Student: What is the starting design, and how does it sit on its target?

Tutor: It is a nanobody with no reliably predicted placement on the target, a bacterial DUF4440 domain-containing protein. Every structure and outcome here is computed, and none is confirmed by experiment.

Student: So these are the two chains, numbered sequentially rather than by an antibody scheme.

Target: MTQVRQAIEEENAKFGEAVRQADGAAIAGLYTEDATLLPPDSDLIKGRGGIEAFWKGGLQMGIKEAVLTTVDLSGGGDLAYEIGKFALKIQPEGQEPIEQKGKYVVVWKKAPDAGWKLHVDIWNSGPAATQGR

Starting nanobody: QVQLVESGGGLVQVGGSLRLSCVVSGSDIEYYIIGWYRQAPGKRREMVADINGSGETEYAGSVKGRFTISRDNAKKTSYLQMNNVKPEDTGVYYCRLGIFLDYWGQGTQVTVSS

Predicted structure:
């Protein structure tokens, strides 16, 4: 389990770096080809292509940083689930930065020659952090 | 600055049709989720329809089969086609654009006359 946690934390670091580089294709590449994304206030998104479009939209909106912190990790074999917390720094053009925080569950899937990839990704923000209207 | 302007609202008879438009300025819309919401007097704002960047749609049960959301990314515009309208459809209709942050229009009034 320690090696699995370490590998998943390395993948989370790659996610953060891809965000800093504003590289939506790199973010999508961290997911399995048939992954499912479950954003709040939206229907699910299936497949790497739709996931790439989603993250490109987030980058266009001004996401500059994503810090992912693992809280719990469990699983066996080639499957693991991670409970974590996130912090996003969002800076829309010409505006002050906004910090958005929340929590997530990721189901991770290990491919023999590709390592651990995100397979199912669901998150939500706290009510106070998302209060806009 | 990103701005959303709804239009196409007005009076419509029960059973009639109306097409709402939401024009976005200050951003391309290709990757964003676009939503239509409505608020009747004394009620909370509720989701009516969503369309994501891949073109997948979701509808509130009360409008399913009667309303159709679409997007034209080249025109930076979303449409809400409202068919077979009912008195319960009366309210202010808002366009929402977002993924992590939400941009909202100021709304357009739809009034269904009986």
């Amino acid at each position: 389990m320690t090696q699995v946690r370490q590998a998943i934390e390395e993948e989370n670091a790659k996610f953060g770096e891809a965000v800093r580089q504003a590289d939506g294709a790199a973010i999508a590449g961290l997911y399995t080809e048939d992954a499912t994304l479950l954003p709040p206030d939206s229907d699910l998104i299936k497949g790497r292509g739709g996931i790439e479009a989603f993250w490109k939209g987030g980058l266009q909106m001004g996401i500059k940083e994503a810090v992912l912190t693992t809280v719990d990790l469990s699983g066996g074999g080639d499957l693991a689930y991670e409970i974590g917390k996130f912090a996003l720094k969002i800076q829309p053009e010409g505006q002050e930065p906004i910090e958005q925080k929340g929590k997530y569950v990721v189901v991770w899937k290990k491919a023999p020659d590709a390592g651990w990839k995100l397979h199912v990704d669901i998150w939500n923000s706290g009510p106070a952090a998302t209060q806009g209207r | 600055q990103v701005q959303l302007v709804e239009s196409g609202g007005g009076l419509v008879q029960v059973g009639g049709s109306l097409r709402l438009s939401c024009v976005v300025s200050g951003s391309d819309i290709e990757y964003y989720i676009i939503g239509w919401y409505r608020q009747a007097p004394g009620k909370r704002r509720e989701m009516v329809a969503d369309i994501n960047g891949s073109g997948e749609t979701e509808y509130a049960g009360s409008v399913k089969g009667r309303f159709t959301i679409s997007r034209d990314n080249a025109k930076k515009t979303s449409y809400l086609q409202m068919n077979n309208v009912k008195p319960e459809d009366t309210g202010v209709y808002y366009c929402r654009l977002g993924i992590f942050l939400d941009y909202w229009g100021q709304g357009t009034q739809v009034t269904v006359s009986s």

What happens with the binder substitutions Tyr31 to Trp, Tyr32 to Arg, Ser54 to Arg and Thr57 to Ile?

Tutor: This candidate is predicted to bind more weakly than the start, which remains the running best. Neither docks convincingly, so contacts cannot explain the difference.

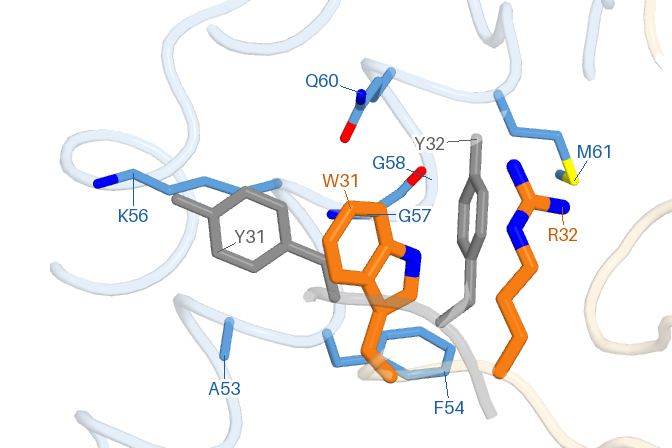
Tyr31 to Trp and Tyr32 to Arg near target Phe54, Gly57 and Met61, with old side chains gray, new ones orange and target residues blue. In every panel, a dashed line is a polar contact in that particular model; only those that persist from model to model count as bonds in the text.

Student: What about Tyr31 to Thr, Asn52 to Lys, Leu101 to Asp and Tyr103 to Ala?

Tutor: It underperforms the start in silico. The substitutions remove two aromatic rings and add two charges, and the placement stays uncertain.

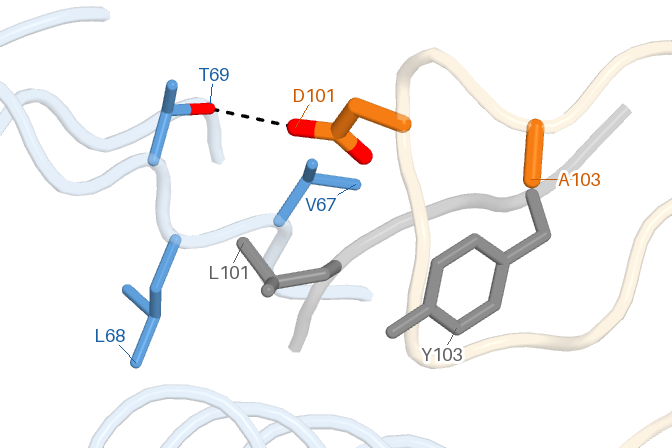
Leu101 to Asp and Tyr103 to Ala, old binder overlaid, with target Val67, Leu68 and Thr69.

Student: And Asp28 to Tyr with Tyr31 to Ile?

Tutor: Predicted affinity decreases. CDR1, the first binding loop, becomes more hydrophobic, but no dependable interface emerges.

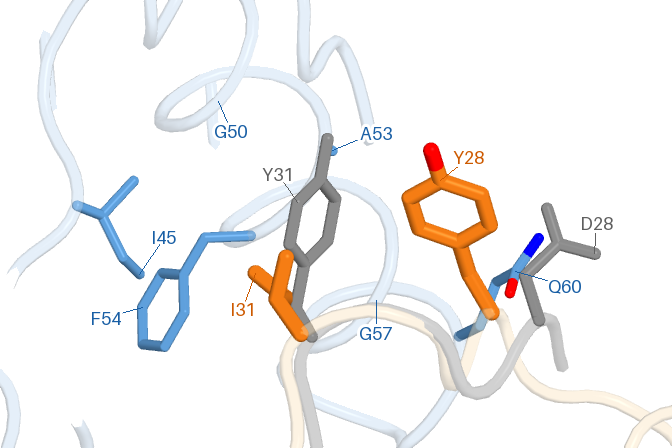
Asp28 to Tyr and Tyr31 to Ile, old binder overlaid, with target Ile45, Phe54 and Gln60.

Student: How does Asp28 to Ile with Leu101 to Arg fare?

Tutor: Predicted affinity is essentially unchanged. Shifting the charge toward positive leaves the docking unresolved, and the start stays the running best.

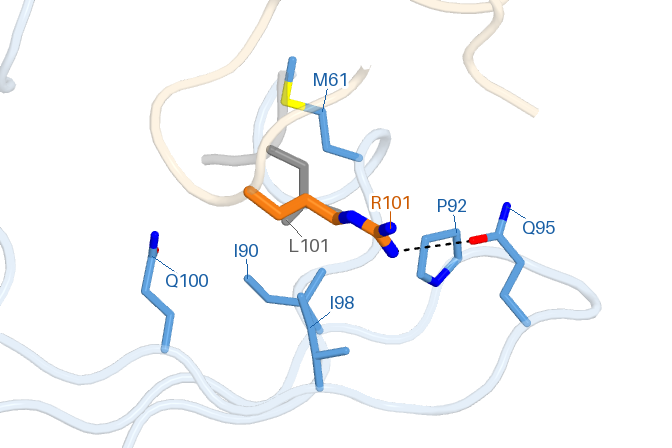
Leu101 to Arg with target Ile90, Pro92 and Ile98.

Student: What about Asn52 to Phe, Ser54 to Met, Ile99 to Lys and Phe100 to Trp?

Tutor: The candidate is predicted to bind more weakly. Longer or bulkier side chains in CDR2 and CDR3 yield no credible contacts to interpret.

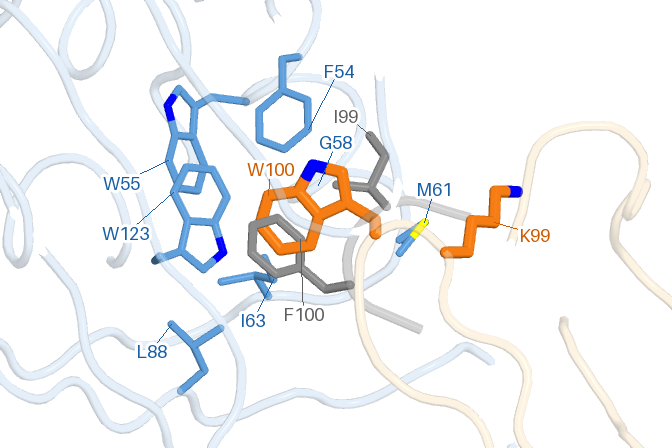
Ile99 to Lys and Phe100 to Trp with target Phe54, Trp55 and Met61.

Student: And Tyr31 to Asn, Ile33 to Leu, Phe100 to Met and Leu101 to Tyr?

Tutor: In silico, it underperforms the start. Its position is again too uncertain to tie that to any residue.

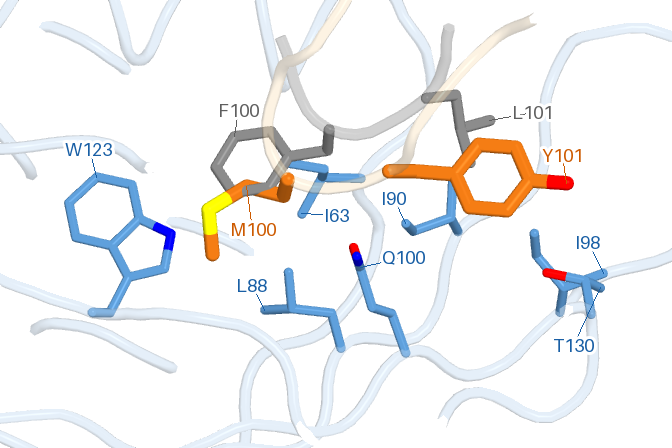
Phe100 to Met and Leu101 to Tyr with target Leu88, Ile90 and Trp123.

Student: What do Gly98 to His and Ile99 to Ala do in CDR3?

Tutor: Predicted affinity increases greatly, making this the running best. A well-defined pose appears, with the binder's Ala99 against target Gly57 and Met61 and its His98 grazing target Pro40, Asp41, Ser42 and Met61. The binder's Phe100 nestles among target Phe54, Trp55, Gly58, Ile63, Leu88 and Trp123. Alanine may let the loop approach the helix more closely than branched isoleucine does, though the two substitutions are not separated.

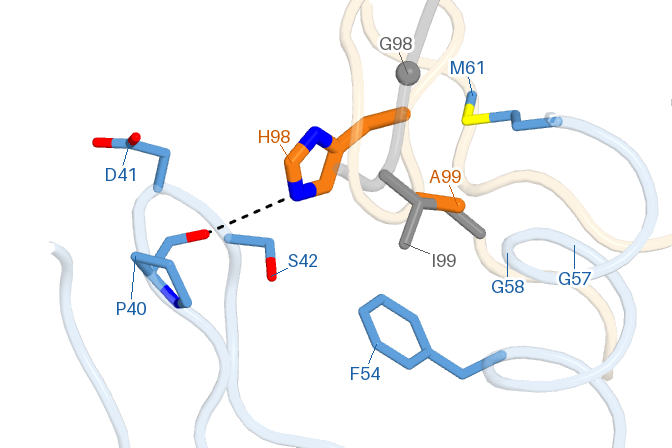
Gly98 to His and Ile99 to Ala with target Asp41, Gly57 and Met61.

Student: Building on that, what about Tyr32 to Gly and Leu101 to Met?

Tutor: It is predicted to bind far more weakly, and the pose becomes unreliable. In the running best, binder Tyr32 rests on target Gly57 and Met61 and hydrogen-bonds to Gln60, while binder Leu101 touches target Met61 and Ile90. Losing the ring and adding a more flexible chain could each loosen the hold around Met61.

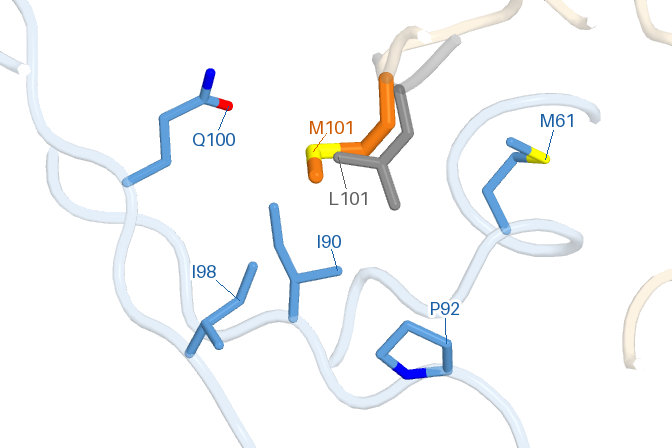
Leu101 to Met with target Met61, Ile90 and Pro92.

Student: And Tyr31 to Arg with Glu58 to Asp?

Tutor: Predicted affinity decreases sharply, with no clear docking left. Binder Tyr31 lies along target Ala53, Lys56 and Gly57, where arginine would bring positive charge near a lysine. Binder Glu58 sits near the similarly negative target Asp43, and aspartate keeps that charge. Either substitution could contribute.

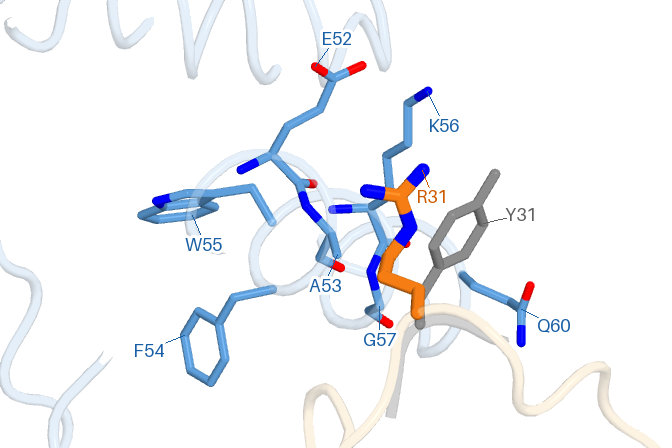
Tyr31 to Arg, overlaid on the earlier pose, with target Ala53, Lys56 and Gly57.

Student: How about Tyr31 to Ser and His98 to Tyr?

Tutor: This underperforms the running best by a wide margin in silico, and its placement is doubtful. Serine cannot cover the helix as Tyr31 does, and a larger ring at 98 might crowd the target loop that histidine only brushes.

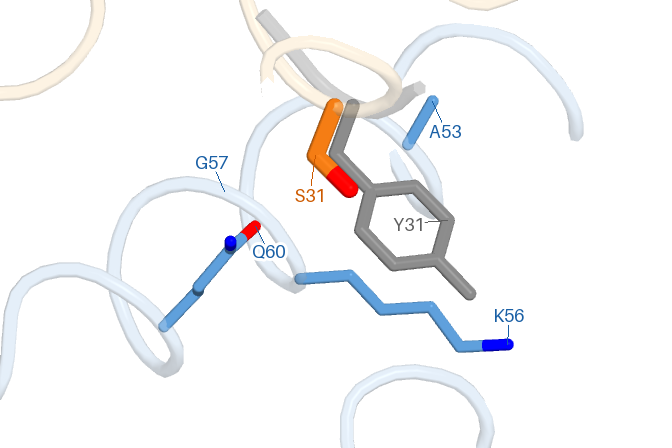
Tyr31 to Ser with target Ala53, Lys56 and Gly57.

Student: What follows from Ala99 to Ile with Phe100 to Tyr?

Tutor: It is predicted to bind much more weakly and has no settled pose. Isoleucine restores bulk opposite target Gly57 and Met61, while tyrosine adds a hydroxyl to a ring surrounded by nonpolar residues. Both are plausible costs.

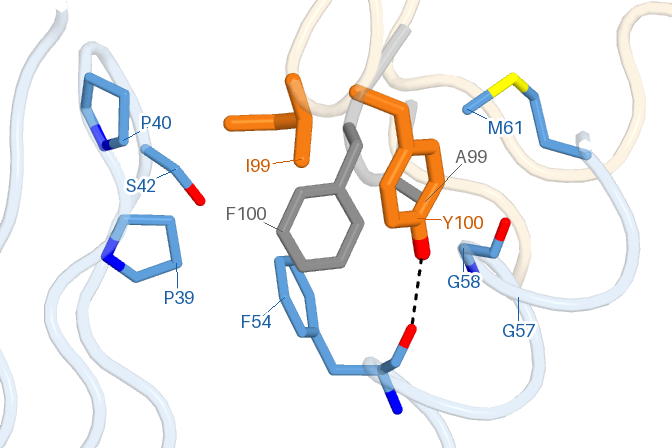
Ala99 to Ile and Phe100 to Tyr with target Phe54, Gly57 and Met61.

Student: And Ile33 to Leu with His98 to Leu?

Tutor: Predicted affinity decreases, and the binder shifts. Its Leu33 grazes target Asp41 instead of Ser42, and its Leu98 presses on Asp41, a poor chemical match. Binder Tyr31 trades target Lys56 and Gly57 for Ile45, and binder Tyr32 gains Phe54. Binder Ser27 loses its hydrogen bond to target Gln60, and binder Glu56 approaches target Asp43. These polar costs may outweigh the new packing.

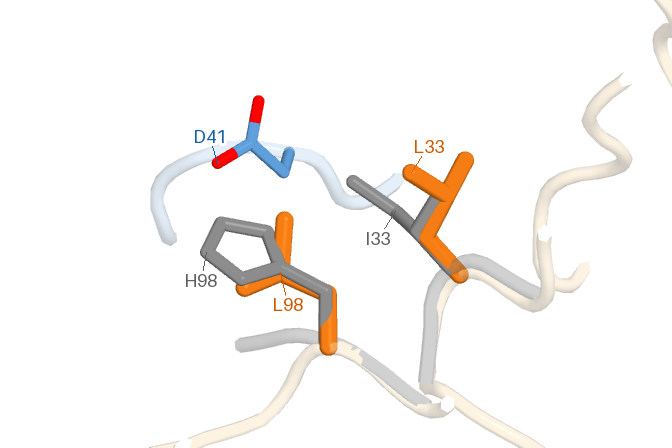
Ile33 to Leu and His98 to Leu, old binder overlaid, with target Asp41.

Student: What about Tyr31 to Lys and Phe100 to Asn?

Tutor: In silico it underperforms badly, with no trustworthy pose. Both rings disappear: lysine would face target Lys56, and small, polar asparagine is unlikely to fill the hydrophobic pocket around Phe100.

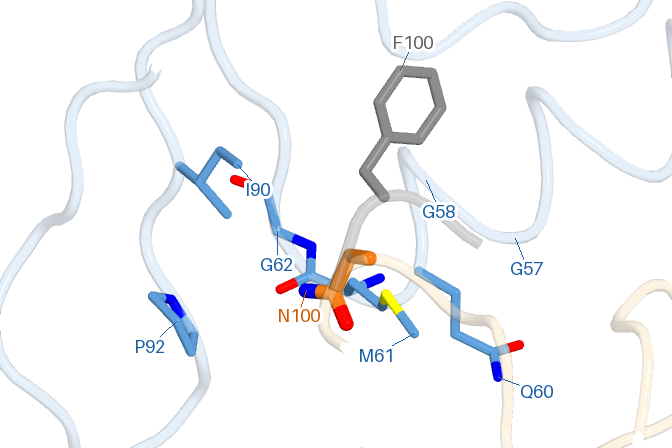
Phe100 to Asn, overlaid on the earlier pose, with target Gly58, Met61 and Ile90.

Student: How do Gly26 to Phe, Tyr31 to Phe, Ile33 to Lys and Gly53 to Ser fare together?

Tutor: The candidate is predicted to bind more tightly and becomes the running best. In a shifted pose, binder Phe31 meets target Ile45, Ala53 and Phe54, and its backbone hydrogen-bonds to Ser42. Binder Ser53, where glycine made no steady contact, hydrogen-bonds to the backbone of target Asp43, and binder Ser54 also bonds to that residue. Binder Phe26 and Val2 reach target Met61, and binder Gln1 reaches Glu93.

Student: Does the binder give anything up?

Tutor: Lys33 has no steady partner, Asp28 and Tyr32 lose hydrogen bonds to target Gln60, and Tyr32 leaves target Gly57. The new contacts apparently compensate, but no substitution can be credited alone.

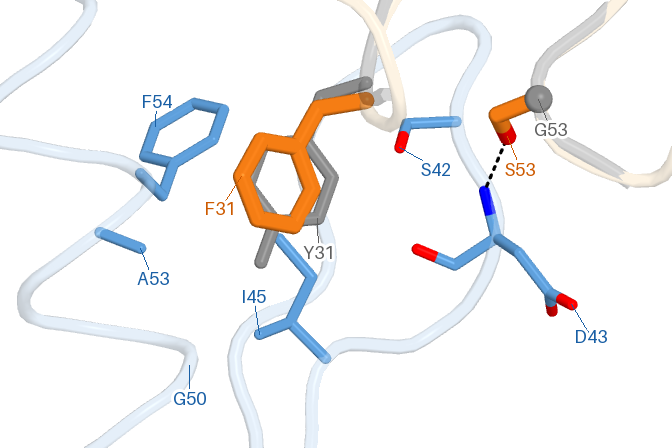
Tyr31 to Phe and Gly53 to Ser, old binder overlaid, with target Ser42, Asp43, Ile45 and Phe54.

Student: From there, what about Phe31 to Tyr with Leu101 to Ile?

Tutor: Predicted affinity decreases. Binder Tyr31 keeps target Ile45 and Phe54 but loses Ala53 and the backbone bond to Ser42. Binder Ile101 touches target Ile90, Pro92 and Ile98, just as leucine does. That suggests the hydroxyl at 31 fits this nonpolar patch poorly, although it is not isolated.

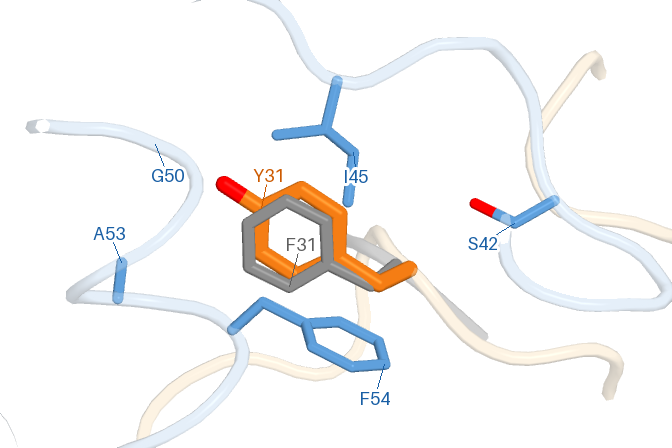
Phe31 to Tyr with target Ser42, Ile45, Ala53 and Phe54.

Student: And Phe26 to Gly with Ser27 to Leu?

Tutor: It outperforms the running best in silico and replaces it. Binder residue 26 gives up target Met61 and merely skims Gln60, while Leu27 exchanges serine's hydrogen bond to Gln60 for packing on target Gly57 and Met61. Binder His98 now leans on target Asp41, and binder Phe100 gains Met61. Position 27 seems the better place for a hydrophobic group to cover this helix.

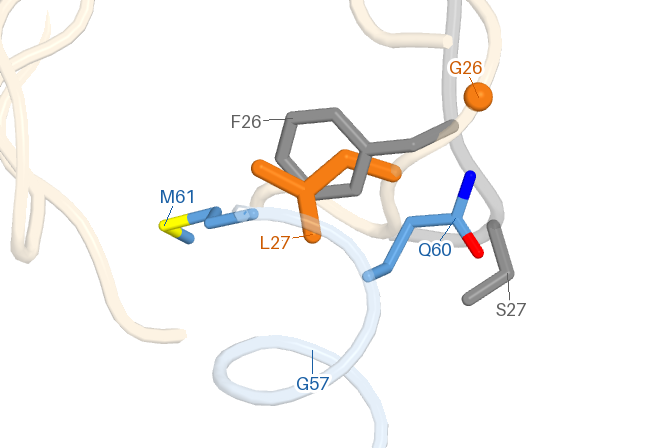
Phe26 to Gly and Ser27 to Leu with target Gly57, Gln60 and Met61.

Student: What about Tyr32 to His and Phe100 to Leu?

Tutor: Predicted affinity decreases steeply, and the docking turns uncertain. In the running best, binder Tyr32 covers target Met61, while binder Phe100 fills its pocket and makes a backbone hydrogen bond to target Gln100. Histidine is smaller and more polar than tyrosine, and leucine lacks a flat ring, so either site may suffer.

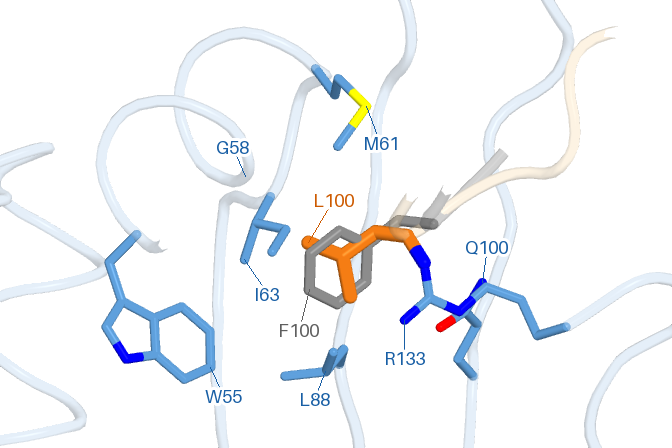
Phe100 to Leu with target Trp55, Met61, Ile63 and Leu88.

Student: And Ile34 to Leu with Leu101 to Ile?

Tutor: This candidate is predicted to bind more tightly, so it becomes the running best. The contacts don't show why: binder residue 34 has no steady target contact before or after, and Ile101 keeps target Ile90 and Pro92 but loses Ile98. Leu34 might alter how the loops are supported. Since Ile101 also appears in an unfavorable pair, it cannot simply take the credit.

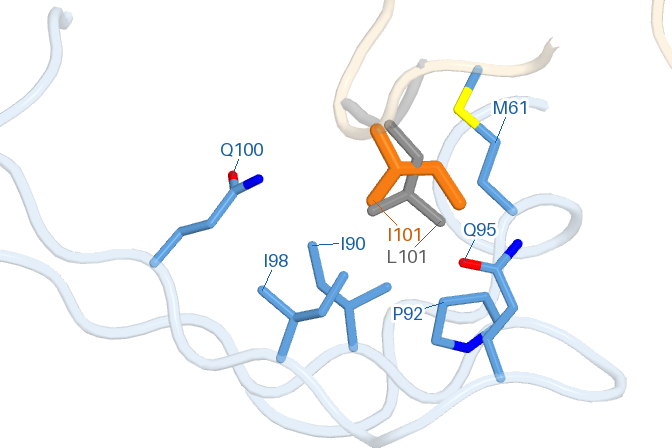
Leu101 to Ile with target Ile90, Pro92 and Ile98.

Student: Which design is best overall?

Tutor: That one, which has a confidently modelled interface and is predicted to bind far more tightly than the start. It carries Leu27, Phe31, Lys33, Leu34, Ser53, His98, Ala99 and Ile101.

Final nanobody: QVQLVESGGGLVQVGGSLRLSCVVSGLDIEFYKLGWYRQAPGKRREMVADINSSGETEYAGSVKGRFTISRDNAKKTSYLQMNNVKPEDTGVYYCRLHAFIDYWGQGTQVTVSS

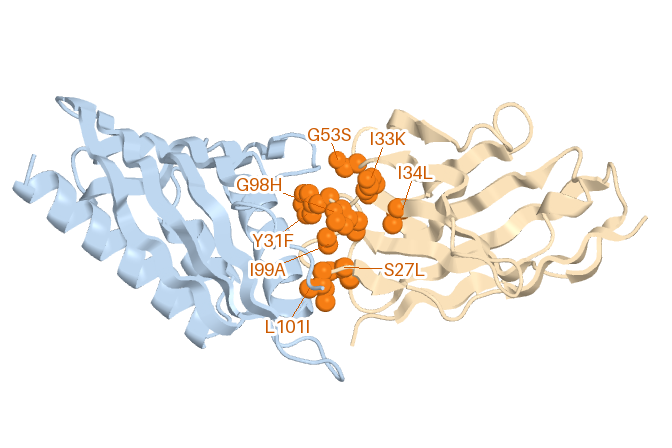
The whole final complex, with the target pale blue, the binder pale orange and side chains that differ from the start as orange spheres.

Student: So what does this target want from a binder?

Tutor: The predictions favor hydrophobic packing around one helix, with hydrogen bonds at the edge. Binder Phe100 occupies the pocket formed by target Phe54, Trp55, Gly58, Met61, Ile63, Leu88 and Trp123. Binder Leu27, Tyr32, a small Ala99 and Tyr103 surround target Met61. Position 31 suits phenylalanine against target Ile45, Ala53 and Phe54, and position 101 suits a branched aliphatic chain against target Ile90 and Pro92. Along the target's Asp41 to Asp43 loop, the favored binder residues are polar: His98, Ser53 and Ser54.

Student: And what should be avoided?

Tutor: The predictions disfavor replacing binder Phe100 or Tyr32, putting small polar or charged residues at 31, adding bulk at 99, or placing leucine or tyrosine at 98. Acidic side chains near target Asp43 also look unhelpful. Because substitutions always come in groups here, each of these position-by-position lessons remains an inference.